Mutational analysis of a nanobody designed against a Clostridium HugZ family protein

The target was a HugZ family protein from Clostridium.

Target sequence: MENLIKNNKTLIISSLDKENNAKISYSPFVYMNNKLYIYISKVAEHYNNILNNGNISVMIIEDEKDAKVTFARNRVSFTGKATRIEDDEEIFSEFSKKQGENIMNMLRKMDFNIFEIVIEKGRYVEGFGKAFDIRNENNELILEHVKLDKNHSN

Starting nanobody, numbered sequentially rather than by an antibody scheme: QVQLVESGGGLVQTGDSLRLSCAASGRTSSLSIMGWFRQAPGKERELVAAIIISINTLYYADFAKGRFTISRDNAKNMLYLRMSSLKPEDTAVYYCAAGGEGASLGNFENADYWGQGTQVTVSS

In silico complex, binder last:
Amino acid sequence: MENLIKNNKTLIISSLDKENNAKISYSPFVYMNNKLYIYISKVAEHYNNILNNGNISVMIIEDEKDAKVTFARNRVSFTGKATRIEDDEEIFSEFSKKQGENIMNMLRKMDFNIFEIVIEKGRYVEGFGKAFDIRNENNELILEHVKLDKNHSN
Amino acid sequence: QVQLVESGGGLVQTGDSLRLSCAASGRTSSLSIMGWFRQAPGKERELVAAIIISINTLYYADFAKGRFTISRDNAKNMLYLRMSSLKPEDTAVYYCAAGGEGASLGNFENADYWGQGTQVTVSS
Repeated sequence: MENLIKNNKTLIISSLDKENNAKISYSPFVYMNNKLYIYISKVAEHYNNILNNGNISVMIIEDEKDAKVTFARNRVSFTGKATRIEDDEEIFSEFSKKQGENIMNMLRKMDFNIFEIVIEKGRYVEGFGKAFDIRNENNELILEHVKLDKNHSN
Repeated sequence: QVQLVESGGGLVQTGDSLRLSCAASGRTSSLSIMGWFRQAPGKERELVAAIIISINTLYYADFAKGRFTISRDNAKNMLYLRMSSLKPEDTAVYYCAAGGEGASLGNFENADYWGQGTQVTVSS
């Protein structure tokens, strides 16, 4: 799980539009204090979707190019509550470390806002046979082995 | 290199609580994972709990869930295991363990660094 978060600069977002249709998008992100932060332009469709309904899912997945087996890519998904927050210099410092200082300085001059994602639950899958449920208990993420009688897990 | 020193073991009664401590010294900034294992006589060593350091994410074995709490003090380089509602089957030698770069939950049984162990005995 740590390597997925470290090696990926963006995450995939599932959100609902006003008609409750599922929409897929992506965003730069940082992981900080057991929360996720995304940086979204005000003119993007997912900005309004998430602002109107903050119940979202996100996924971080190993790049196909890096995968040992392309049909068993390491991945983590989270379900959580996204809320728009005011600008925060500590969060921007983490964005600059991850995304690059020049790119972040440019984006901060544009019409972007930070959304904080409080993680409610998740699932980490490694290859074909290792799966962990993730729960949040008082802002501590806890991994629990998934006990399966099956051939593979999600 | 990293050195790990456990303390806080002892003899307690069923239902008691006990806190184990592990002092880490040396090149601790390179650690990816820290945790506790235990080994009862005649049994294989088993993982009790772990912290994945960079993402501050916890793991608990099924027998530890709801009874044991792992925590870390980064400033003091201390790892703790608070054990409550202790049972005779918790009787074991408890080991602090740590893994360097590349260590993960999946390979933690082969950790790079091990403490000497501290005995916990729970009488009925």

All structures described here were modelled rather than measured, so every effect on binding should be read as a prediction.

1. The I55Q, Y59F, G106E variant's predicted affinity for the target decreased sharply. In the parent, here the starting design, I55 of CDR2 lay against target M1, E2 and Y31 and made a backbone hydrogen bond to Y31. Binder Y59, in the same loop, rested on target L143, and G106 of CDR3 only grazed target K130. The variant could not be placed on the target with confidence, so its contacts were unknown. A polar glutamine may have suited the greasy surface of target M1 and Y31 poorly, but the lost hydroxyl at 59 or the added charge at 106 could also have been responsible. None of the mutations was carried forward.

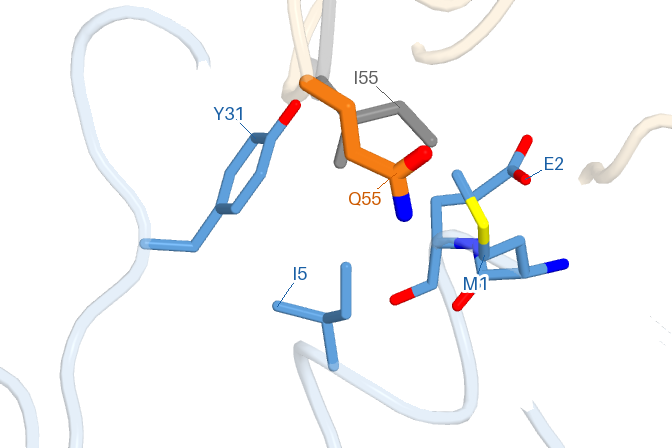
Close-up of binder mutation I55Q with target M1, E2, I5 and Y31, showing the old side chain in gray, the new one in orange and the target residues in blue. In every panel, a dashed line is a polar contact in that particular model; the text follows the consensus of the predictions, so the two can differ.

2. Relative to the parent, L58K was predicted to bind about the same. L58, in CDR2, had touched target E140 and I142 while its backbone hydrogen-bonded to the backbone of target L141 and L143, as paired β-strands do. Lysine preserved that pairing and formed a salt bridge with E140, but gave up the contact with I142. Elsewhere, binder I55 reached target I5, binder Y59 reached target H145, and binder S104 hydrogen-bonded to target E126. The gains may simply have offset the lost hydrophobic contact, since exposed salt bridges often contribute little. The parent was retained.

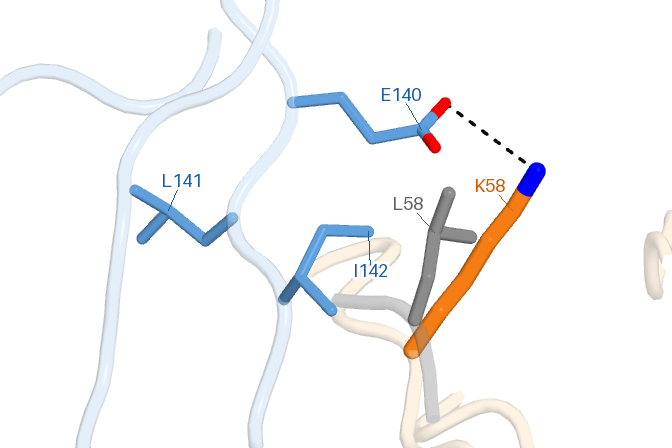
Binder mutation L58K beside target E140, L141 and I142.

3. The G106T variant, modelled in complex with the target, was seemingly a stronger binder. Glycine at this CDR3 position had no side chain to offer and scarcely met target K130. Threonine hydrogen-bonded to target E126 and fitted against E126, K130 and F132. Its small side chain carries both a hydroxyl and a methyl group, which probably suited a patch where a carboxylate sits near an aromatic ring and the aliphatic stem of a lysine. This variant became the parent.

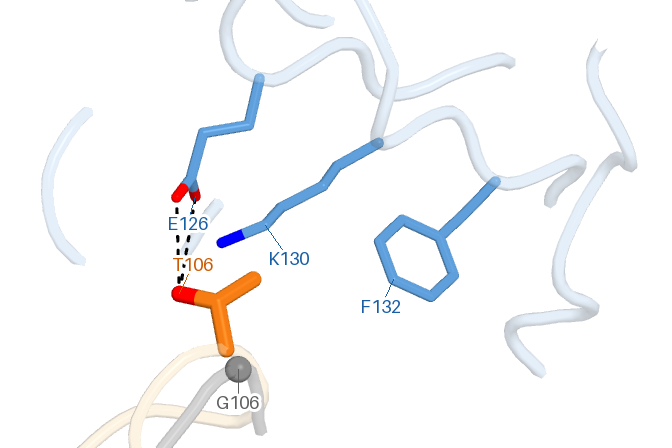
Binder mutation G106T with target E126, K130 and F132.

4. Given I55V, T57V and L58A together, the model expected diminished binding. All lay in CDR2. V55 kept the contacts with target M1, E2 and Y31, including the backbone hydrogen bond, but fell short of target I5, which isoleucine had reached in the parent. V57 touched target M1, L141 and L143, just as threonine had. A58 maintained the backbone pairing with target L141 and L143 but lost I142. The shortened side chains at 55 and 58 were a plausible cause, as each surrendered a hydrophobic contact, although no mutation was isolated here. The variant was discarded.

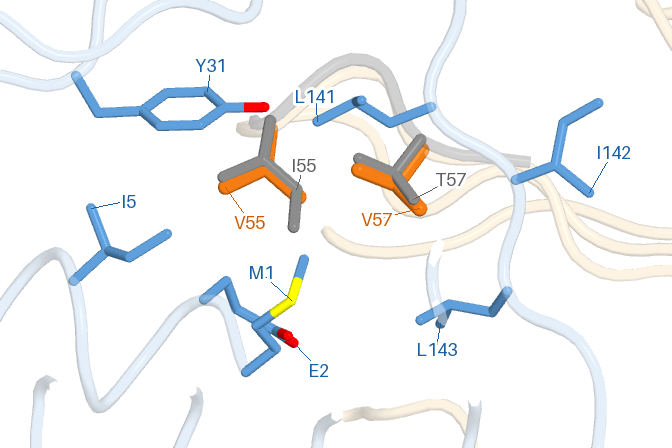
Binder mutations I55V and T57V with target M1, E2, I5, Y31, L141, I142 and L143.

5. The L58Y, Y59M, T106V variant was predicted to be a far weaker binder than the parent. Beforehand, binder L58 had paired with the target strand and touched its I142, binder Y59 had lain against target F132 and L143, and binder T106 had hydrogen-bonded to target E126. No reliable arrangement of the complex emerged for the variant. Valine could not have made the threonine's side-chain hydrogen bond, methionine lacked the flat ring of Y59, and tyrosine added bulk at 58. Any of these might have mattered, and the parent was kept.

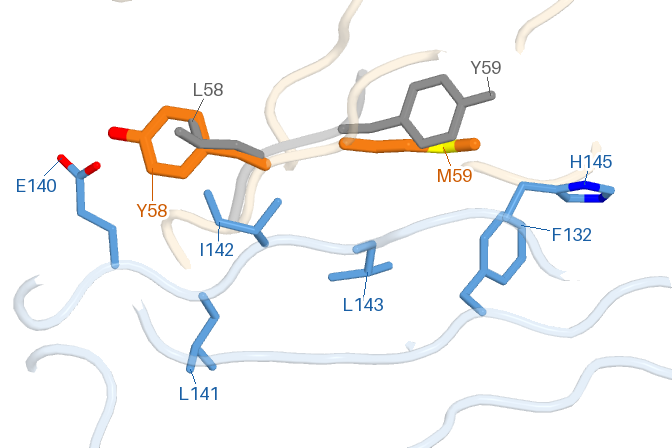
Binder mutations L58Y and Y59M with target F132, E140, L141, I142, L143 and H145.

6. With I52F, N56D and L105Y on the binder, computed affinity fell far below that of the parent. In CDR2, I52 had contacted target E2 and N56 had made a backbone hydrogen bond to target N34, while L105 of CDR3 had rested on target F132. The model found no convincing way to dock the variant. Aromatic rings may have been too large for the spaces at 52 and 105, or aspartate may have been unwelcome near a target surface rich in glutamates. The effects could not be separated, and all were dropped.

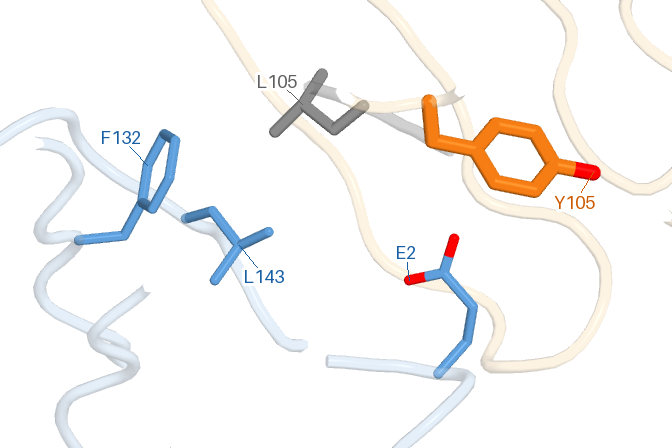
Binder mutation L105Y, with the variant laid onto the parent's pose, near target E2, F132 and L143.

7. The T57N variant's predicted affinity decreased greatly. T57 of CDR2 had sat among the hydrophobic side chains of target M1, L141 and L143, whereas with asparagine the binder's position on the target became uncertain. Because this was the only mutation, the loss could be assigned to position 57. Asparagine replaces a β-branched, partly nonpolar side chain with an amide, which is costly to bury without hydrogen-bonding partners and is less favorable in an extended backbone. Either property could have explained the result. The parent was unchanged.

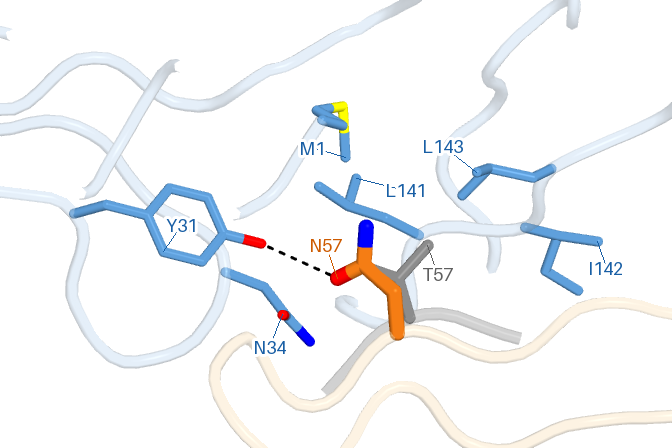
Binder mutation T57N among target M1, Y31, N34, L141, I142 and L143.

8. Relative to the parent, S104T probably bound better, according to the model. Serine at this CDR3 position had only brushed E2, in the target's N-terminal helix, and threonine made fuller contact with it. The extra methyl group presumably filled a little space while leaving a hydroxyl available in acidic surroundings. It may also have restrained the loop. T104 was carried forward.

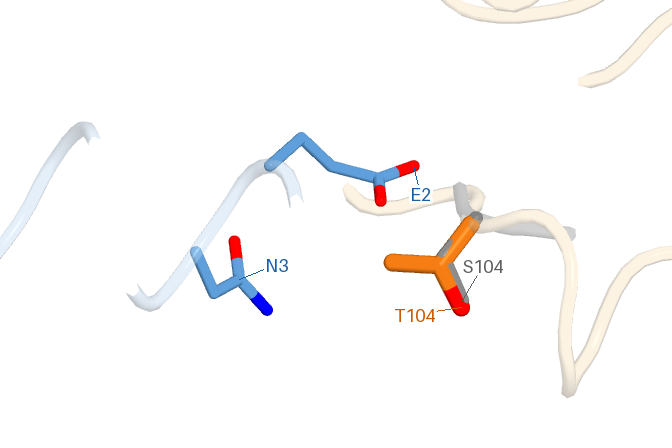
Binder mutation S104T near target E2 and N3.

9. The S54R variant appeared to be a weaker binder when modelled with the target. S54, in CDR2, had made only marginal contact with target E2, while arginine lay against that residue and formed a salt bridge with it. The contacts therefore did not explain the decline. In this parent, the cost of desolvating and ordering a long charged side chain may have outweighed the new interaction. Serine was retained.

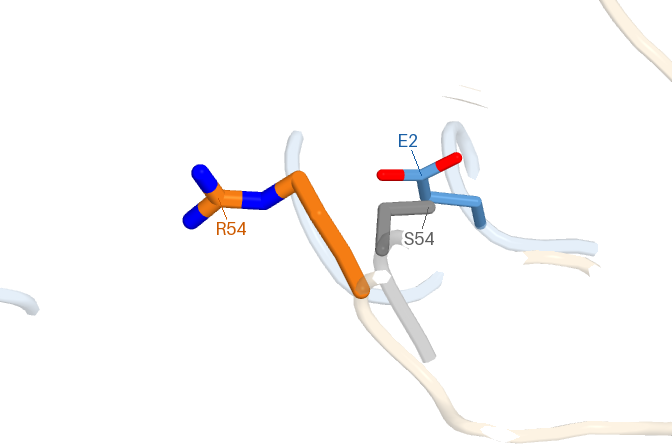
Binder mutation S54R beside target E2.

10. Given T57V alone, the model expected improved binding. In this parent, threonine had touched target L141 and L143, and valine touched both as well as target M1. Nearby, binder S54 gained a contact and a hydrogen bond with target E2, and binder I55 gained a contact with target I5. Valine has the shape of threonine with a methyl in place of the hydroxyl, so this result and that of T57N together suggested that the site preferred a nonpolar, β-branched residue. It also implied that the loss in variant 4 had probably come from I55V, L58A or both. This variant became the parent.

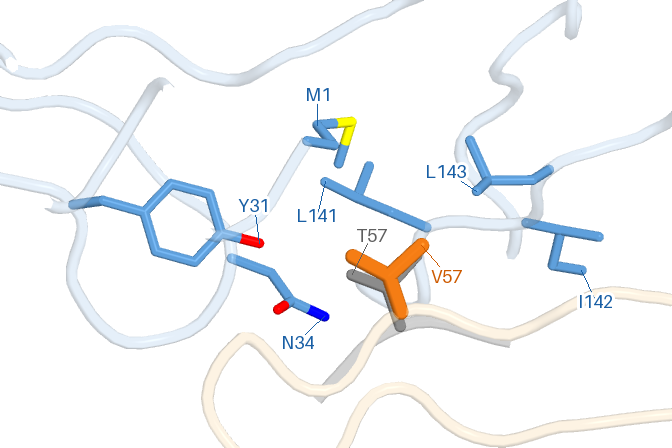
Binder mutation T57V among target M1, Y31, N34, L141, I142 and L143.

11. The I52L variant was essentially no different from the parent in predicted binding. Isoleucine at this CDR2 position had contacted target E2, whereas leucine lost that contact and only skimmed target L143. The side-chain contact from 52 to E2 thus seemed to contribute little, and the position accepted either aliphatic isomer. The mutation was not adopted at this step.

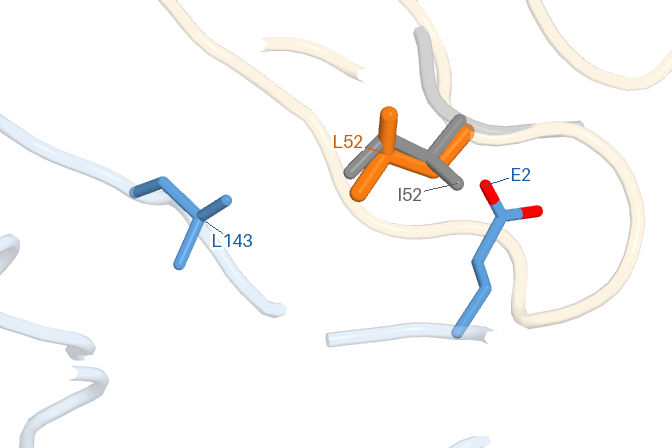
Binder mutation I52L with target E2 and L143.

12. With I53V, S54R and D112N on the binder, computed affinity roughly matched that of the parent. Neither position 53 in CDR2 nor position 112 in CDR3 made a consistent contact with the target, before or after mutation. At 54, serine's hydrogen bond to target E2 was exchanged for an arginine salt bridge with the same residue. As in variant 9, that bridge brought no evident advantage, although indirect effects of the other mutations could not be excluded. The parent was kept.

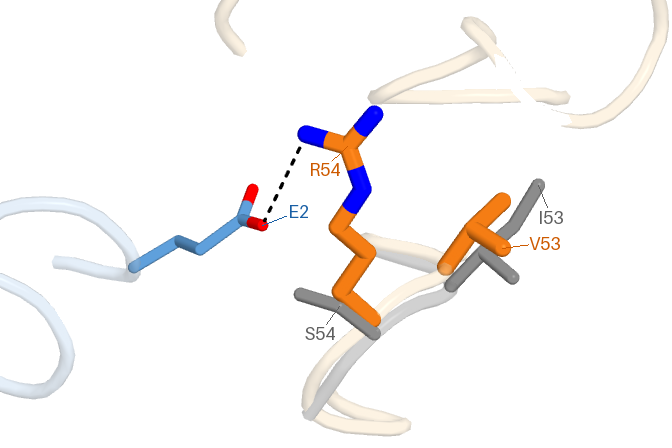
Binder mutations S54R and I53V, with target E2.

13. The Y59G variant's predicted affinity for the target fell steeply. The CDR2 tyrosine had spanned target F132, L143 and H145, and glycine left only a faint contact with L143. Removing the ring stripped away a broad surface for aromatic and hydrophobic packing, and glycine may also have loosened the backbone next to the strand pairing at binder L58. This single mutation marked Y59 as a likely anchor of the interface, and the tyrosine stayed.

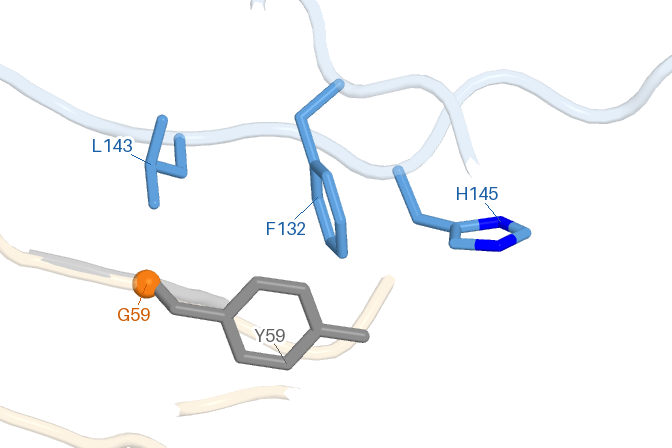
Binder mutation Y59G with target F132, L143 and H145.

14. Relative to the parent, the combination of I52L, S54R and L105V was predicted to bind better. L52 again traded contact with target E2 for a light touch on target L143. R54 replaced the serine's hydrogen bond with a salt bridge to target E2, though it also came near the like charge of target K6. In CDR3, V105 rested on target F132 as leucine had. Elsewhere, binder E101 gained a salt bridge with target K6, and binder V57 lost its contact with target M1. Neither I52L nor S54R had helped in earlier variants, but L105V was never tested alone, so the gain could have come from the valine or from the combination. A small repositioning of the loops that paired E101 with K6 was one possible explanation. All three mutations were carried forward.

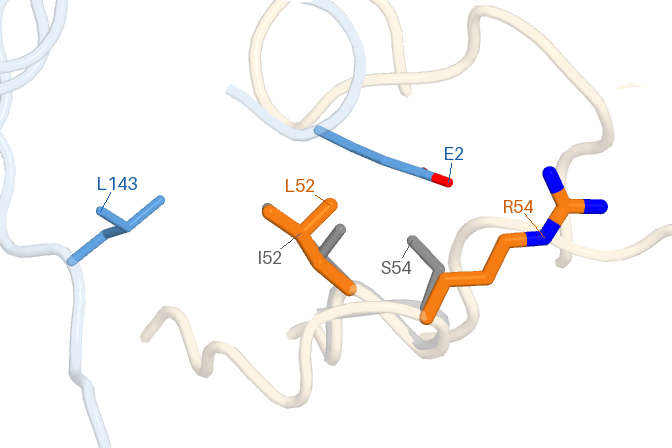
Binder mutations S54R and I52L with target E2 and L143.

15. The T104Y variant, modelled against the target, seemed to be a weaker binder. In this parent, T104 of CDR3 had lain just within reach of target E126. Tyrosine made fuller contact with E126, but binder T106 no longer nestled against that residue. The large ring may have competed with T106, disturbing an interaction that had been useful since variant 3. The parent was retained.

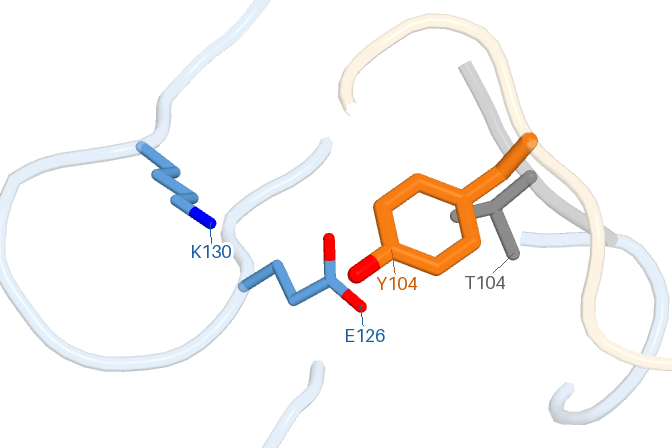
Binder mutation T104Y near target E126 and K130.

The best design overall was variant 14, which carried I52L, S54R, T57V, S104T, L105V and G106T. It was predicted to bind far better than the starting nanobody, and its interface was modelled with confidence.

Final sequence: QVQLVESGGGLVQTGDSLRLSCAASGRTSSLSIMGWFRQAPGKERELVAAILIRINVLYYADFAKGRFTISRDNAKNMLYLRMSSLKPEDTAVYYCAAGGEGATVTNFENADYWGQGTQVTVSS

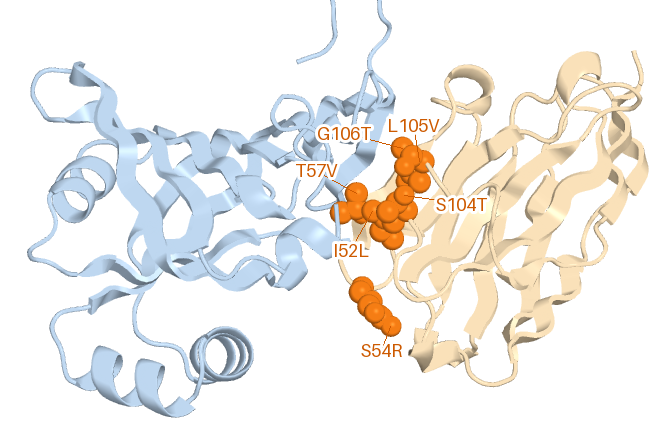
The whole final complex, with the target in pale blue, the binder in pale orange and the side chains that differ from the start as orange spheres.

The predictions favored a binder that paired the backbone of CDR2 position 58 with target L141 and L143 and surrounded that pairing with hydrophobic contacts. These came from isoleucine at 55 against target M1, I5 and Y31, a nonpolar β-branched residue at 57 against target L141 and L143, and tyrosine at 59 across target F132 and L143. Leucine at 58 and framework Y60 covered target I142, although lysine was tolerated at 58. In CDR3, the models favored compact side chains: threonine at 104, an aliphatic residue at 105 against target F132, and threonine at 106 to hydrogen-bond with target E126.

Salt bridges joined binder R54, D62, K65 and E101 to target E2, K147, E144 and K6, respectively, but adding such a bridge through a single mutation never improved predicted binding. The predictions argued most clearly against asparagine at 57, removal of the side chain at 59 and a bulky ring at 104. On weaker evidence from combined mutations, they also discouraged shortening 55 and 58, making 55 polar, removing the hydroxyl at 106 and placing aromatic residues at 52, 58 or 105.